Q: A phenylalanine sits on a helix beside a cluster of acidic residues in our target, a bacterial DUF4911 domain-containing protein. The target sequence is: MPVPLPTIDDDALVWRRIRVPERDVGFVRGVLEASEGLACMFAEKGGDLMLVSPSSQEQRLDEVIDDLRVELGAIVTERGANGGRKREPSSDGHA

The starting nanobody, numbered sequentially along its chain, is: DVQLQASGGGSVQAGGSLRLSCVASQNLSIFRLFGWYRQVPGSQRERVALIYNGYPDYAGSVEGRFTISRDNAKNSIYLQMNNLKPEDSAVYYCRAIRGTAYWGQGTQVTVSS

Here is the predicted structure of the unmutated complex.
Amino acid sequence: MPVPLPTIDDDALVWRRIRVPERDVGFVRGVLEASEGLACMFAEKGGDLMLVSPSSQEQRLDEVIDDLRVELGAIVTERGANGGRKREPSSDGHA
Amino acid sequence: DVQLQASGGGSVQAGGSLRLSCVASQNLSIFRLFGWYRQVPGSQRERVALIYNGYPDYAGSVEGRFTISRDNAKNSIYLQMNNLKPEDSAVYYCRAIRGTAYWGQGTQVTVSS
Repeated sequence: MPVPLPTIDDDALVWRRIRVPERDVGFVRGVLEASEGLACMFAEKGGDLMLVSPSSQEQRLDEVIDDLRVELGAIVTERGANGGRKREPSSDGHA
Repeated sequence: DVQLQASGGGSVQAGGSLRLSCVASQNLSIFRLFGWYRQVPGSQRERVALIYNGYPDYAGSVEGRFTISRDNAKNSIYLQMNNLKPEDSAVYYCRAIRGTAYWGQGTQVTVSS
């Protein structure tokens, strides 16, 4: 009988899709690369970025995104989590 | 709540150098993102340089000539400006970001031919 894997918030992922000006994509990449353990970035065309992070880093990730919102005009277009259950709709910051 | 004070402006001949300083009233370590902006009369402020947790970024017009840096021990952000040109003449402002933006008062840089 397979033992079901426990849902562990530390193993869960959070993700954010953001849009930044194209000229700023390199800056965002450099910020994340200098921010050890924070997030992986997947760039699509334009300035459309997917950021994927362990759920344990969610607050830190959102602080960075908020700084980018203020400075670069970054817009959060989508957000979510995989593997975690505690994000049912009472979470603020859900856009 | 946070006060930023920029200094180090002045008059210099083209090709010269200046170092701008920005001192915060609170410990710089609480901020992650700093910037320098400049403004000539009649124009919007233009972004000159950013630094996020040690990672810098520059406007193309100043890249290779200007260097932004941060010194937490001196509670200061710097802009080293080398090979100055008349088009660099402006009022320079520092800016810090933590949830919202905080602006310093400006310091005038004037570069003569």

How do they meet?

A: The binder's L50, Y52, Y55 and D57, all in CDR2, surround that phenylalanine, target F27. Binder R32 pairs with target E63 and D67, while binder Y37 and R95 engage target E71. All structures and binding effects here are computed, and none has been tested experimentally.

Q: Claim: the D57F design and the starting nanobody bind about equally. True or false?

A: False; it is predicted to bind worse. Phenylalanine removes a negative charge near target D24 and touches target F27 and G30. However, binder Y55 loses target F27, and binder L33 and I97 lose target D67, so the ring may unsettle the surrounding fit.

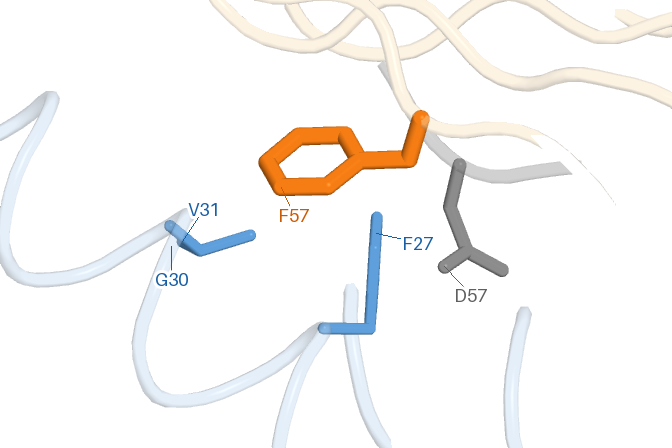
D57F beside target F27 and G30, with the old side chain gray, the new one orange and target residues blue. In every panel, a dashed line is a polar contact in that particular model; the description keeps to bonds found in a majority of the models.

Q: What's the binding outcome of L50V?

A: A predicted reduction. Leucine spans target F27 and E71, whereas the shorter valine reaches only F27. Binder Y37 and R95 also stop packing against that glutamate, suggesting that reach matters here.

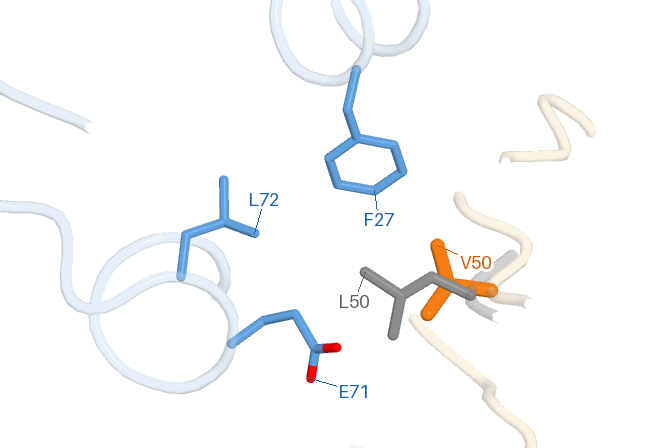
L50V near target F27, E71 and L72.

Q: True or false: Y52V with Y55L changes binding very little.

A: False; predicted binding deteriorates sharply. Binder Y52 normally nestles among target F27, V31, V64 and D67, while binder Y55 covers target F27 and G30. Losing both rings probably strips away much of that packing, though no reliable complex emerges to show it.

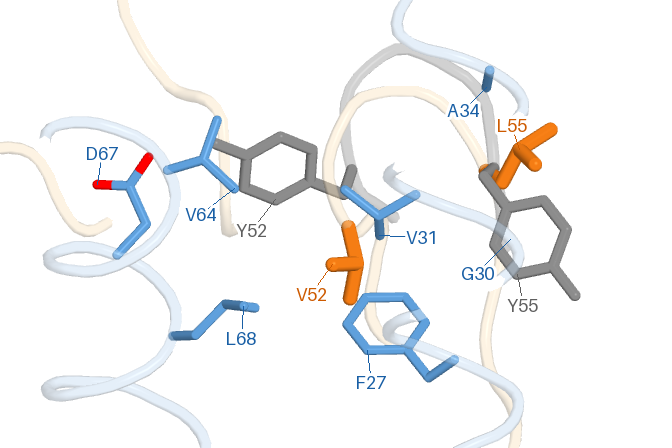
Y52V and Y55L laid onto the earlier design's pose, near target F27, G30, V31 and D67.

Q: Claim: a design with R32K, L33N and Y55S binds about as well as the running best. True or false?

A: False; it is expected to bind far worse, and its placement is uncertain. The edits alter the partner of target E63 and D67, put a polar amide where leucine touches target D67 and E71, and remove a ring from target F27. Their effects cannot be separated.

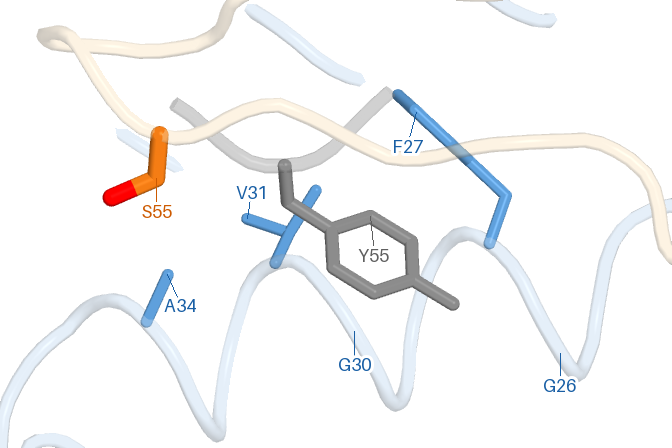
Y55S near target F27, G30 and A34.

Q: What comes of Y55F, D57E and I97L together?

A: No meaningful shift in predicted binding, so the start remains the running best. Each conservative replacement keeps its packing partners. The close approach of like charges at target D24 disappears, but so does binder R95's hydrogen bond to the target V70 backbone, perhaps offsetting it.

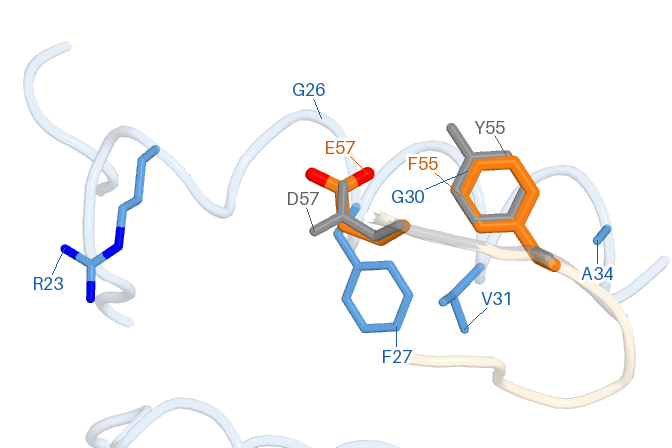
Y55F and D57E near target F27 and G30.

Q: True or false: Y52V with Y55W makes little difference.

A: False; modelled binding falls steeply, with no dependable pose. Even a large aromatic at binder position 55 fails to compensate, which hints that valine is too small to replace binder Y52.

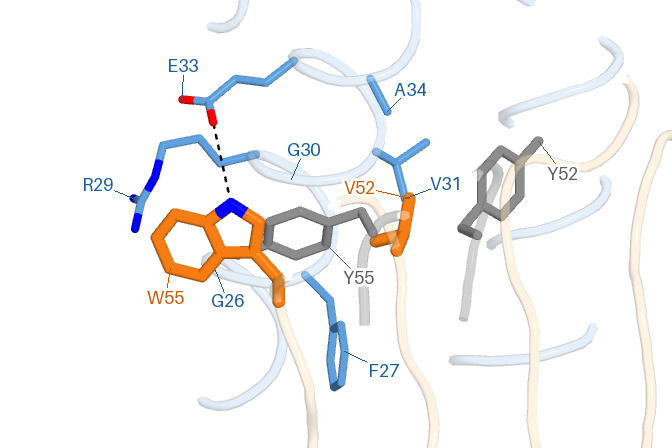
Y52V and Y55W near target F27, G30 and V31.

Q: Claim: Y52F with Y55W roughly matches the running best. True or false?

A: False; it is predicted to bind worse. Tryptophan keeps contact with target F27 and G30. Phenylalanine retains target F27, V31 and V64 but loses both the hydrogen bond and packing with target D67. The drop is smaller than with valine, suggesting that the ring at binder position 52 matters.

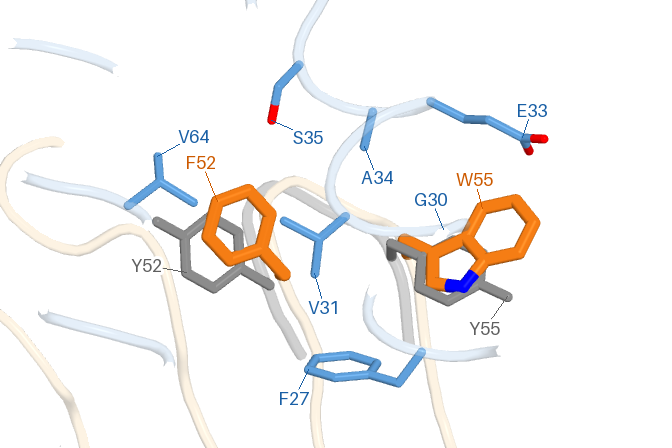
Y52F and Y55W near target F27, G30, V31 and V64.

Q: What's the outcome of L33I with R95Y?

A: A large predicted reduction, leaving no trustworthy pose. Binder R95, in CDR3, forms a salt bridge with target E71 and a hydrogen bond to the target V70 backbone. Tyrosine cannot supply that charge, although reshaping binder L33 beside the same glutamate may also hurt.

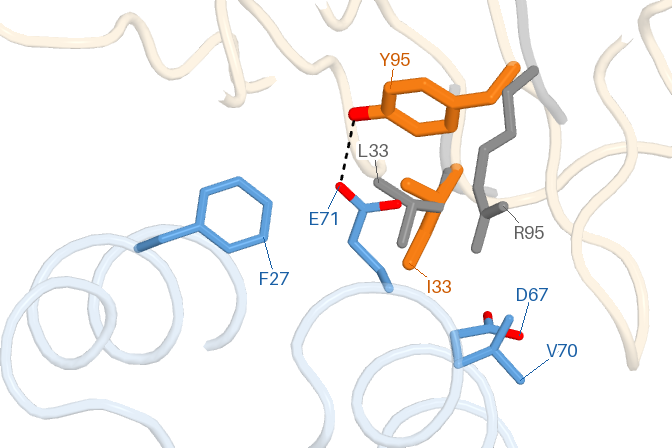
L33I and R95Y near target D67, V70 and E71.

Q: True or false: Y52F alone changes binding very little.

A: False; binding deteriorates in the prediction. Removing just the hydroxyl again costs this position its contacts with target D67. Binder L33 gains target F27 and the binder G99 backbone bonds to target D67, but these apparently do not make up the loss.

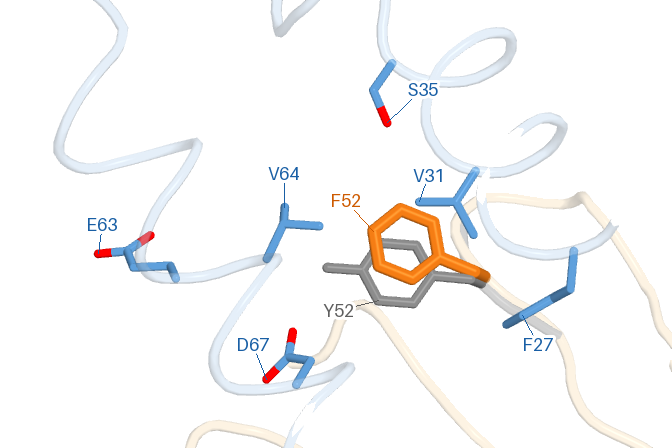
Y52F near target F27, V31, V64 and D67.

Q: Claim: L50R with Y55F binds about as well as the running best. True or false?

A: False; it is predicted to bind better, and both edits carry forward. Arginine keeps leucine's packing against target F27 and E71 while adding salt bridges to target D24 and E71. Binder F55 keeps the tyrosine's contacts. The new charge pairing is a plausible cause, though neither edit is tested alone.

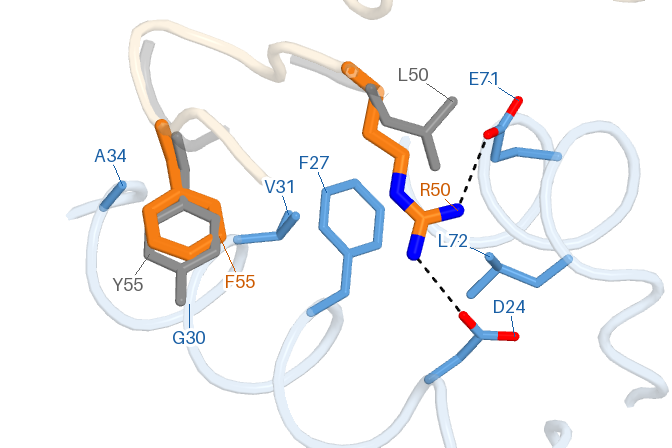
L50R and Y55F near target D24, F27, G30 and E71.

Q: How does binding respond to Y52R, R95S and I97K?

A: With a large predicted reduction. Together they remove the ring against target F27 and V31, a salt bridge to target E71, and a hydrophobic side chain on target V70. The new contacts cannot be placed reliably, but positive charge alone seems insufficient for this acidic site.

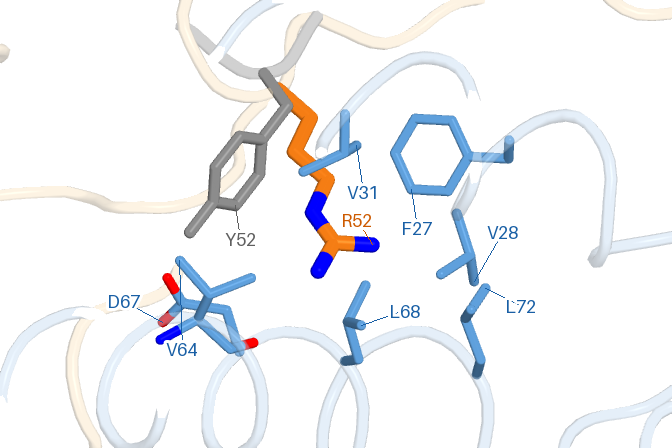
Y52R laid onto the earlier design's pose, near target F27, V31, V64 and D67.

Q: True or false: L33E leaves binding much the same.

A: False; expected binding deteriorates greatly, and no convincing complex forms. This CDR1 leucine rests against target E71, with target D67 nearby. A glutamate there probably trades packing for repulsion.

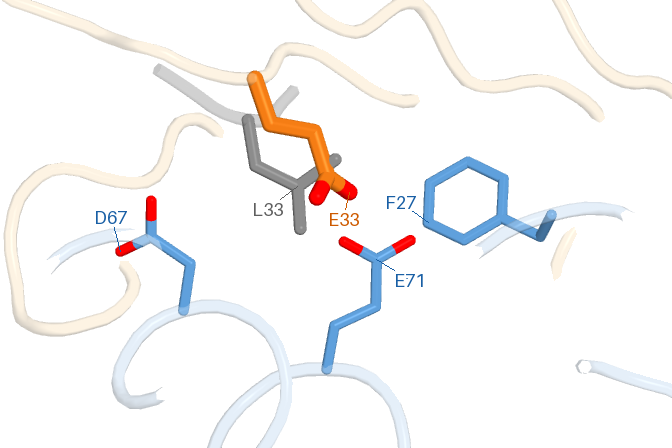
L33E near target F27, D67 and E71.

Q: Claim: a design with R32K, N53L and T100R is on a par with the running best. True or false?

A: False; it is predicted to bind better and becomes the running best. Leucine packs against target A34, which asparagine only grazes. Lysine keeps just the salt bridge to target E63, and binder position 100 still hardly reaches target V70. The added hydrophobic contact may help, but binder Y52 loses target V64 and D67, so the contacts do not fully explain the gain.

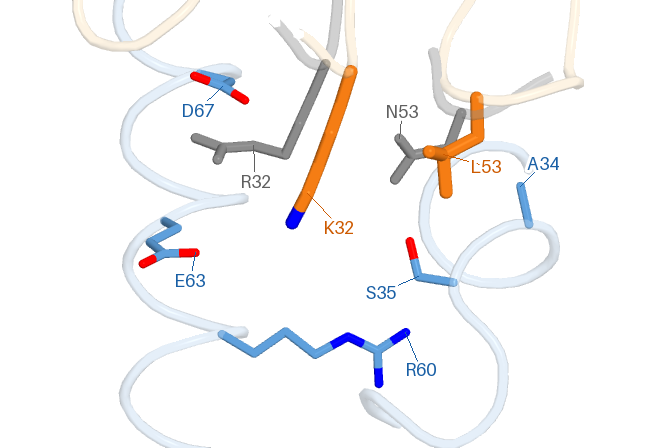
R32K and N53L near target A34, S35, E63 and D67.

Q: What's the binding outcome of R50L, D57G and I97V?

A: A predicted reduction. Leucine gives up the salt bridges to target D24 and E71, glycine scarcely meets target F27, and valine loses target E71. The missing charge pairs are a likely contributor, but this design does not isolate them.

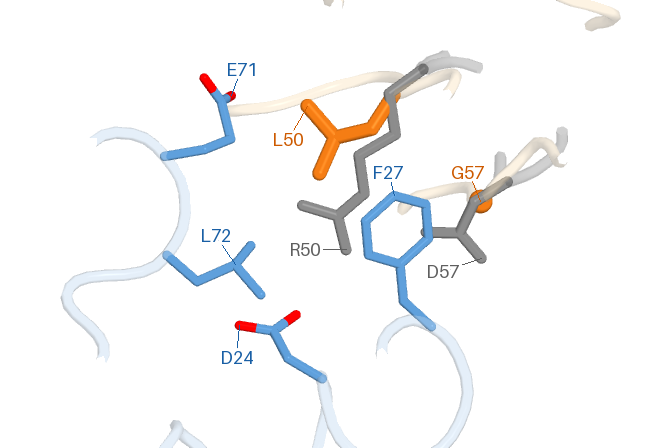
R50L and D57G near target D24, F27 and E71.

Q: True or false: compared with the running best, I97V alone changes binding very little.

A: False; predicted binding improves, and the edit is kept. Isoleucine touches target D67, V70 and E71, while valine touches only V70. Binder Y52 regains target V64 and D67, including its hydrogen bond, so the smaller side chain may let the tyrosine settle. This also points to R50L, D57G or both as the previous design's weakness.

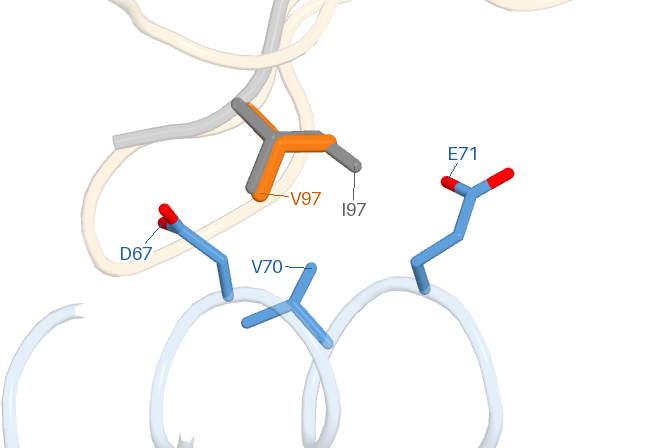
I97V near target D67, V70 and E71.

Q: Claim: L53Y with G99N binds about as well as the running best. True or false?

A: False; it is predicted to bind worse. Tyrosine only brushes target A34, where leucine packs, and asparagine loses glycine's backbone hydrogen bond to target R69. Binder K32 also switches from target E63 to D67. Either edit could be responsible.

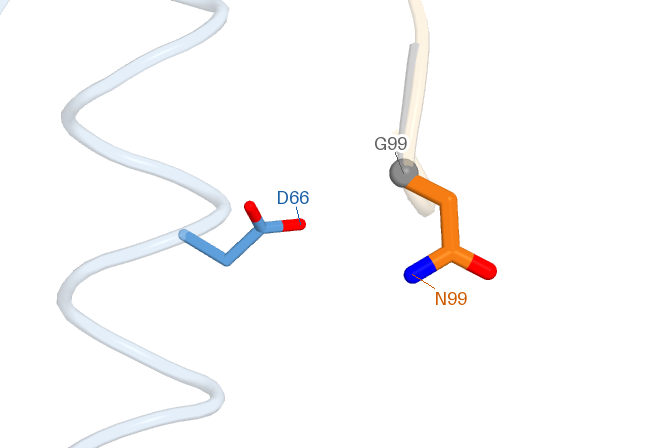
G99N near target D66.

Q: Which design is best overall?

A: The one carrying R32K, L50R, N53L, Y55F, I97V and T100R. It has a confidently modelled interface and is predicted to bind far better than the start. Its sequence is: DVQLQASGGGSVQAGGSLRLSCVASQNLSIFKLFGWYRQVPGSQRERVARIYLGFPDYAGSVEGRFTISRDNAKNSIYLQMNNLKPEDSAVYYCRAVRGRAYWGQGTQVTVSS

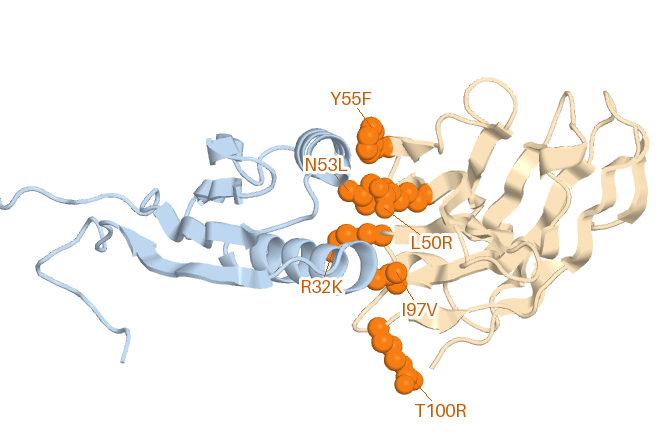
The final complex, with the target pale blue, the binder pale orange and side chains that differ from the start as orange spheres.

Q: What does this target want from a binder?

A: The predictions favor aromatic packing around target F27, bordered by well-placed positive charges. Binder position 52 does best as tyrosine, whose hydroxyl can reach target D67, while binder position 55 accepts phenylalanine or tyrosine. Binder R50 bridges target D24 and E71, binder R95 and Y37 also hold that glutamate, and binder K32 pairs with target E63.

At the edges, the favored design sets modest hydrophobic side chains, binder L33, L53 and V97, against target E71, A34 and V70 respectively, and keeps binder G99 for its backbone bond. On the binder, the predictions argue against an acid at 33, valine at 50, phenylalanine at 57 and replacing Y52. Designs that lose R95 also fare badly, though always alongside other edits.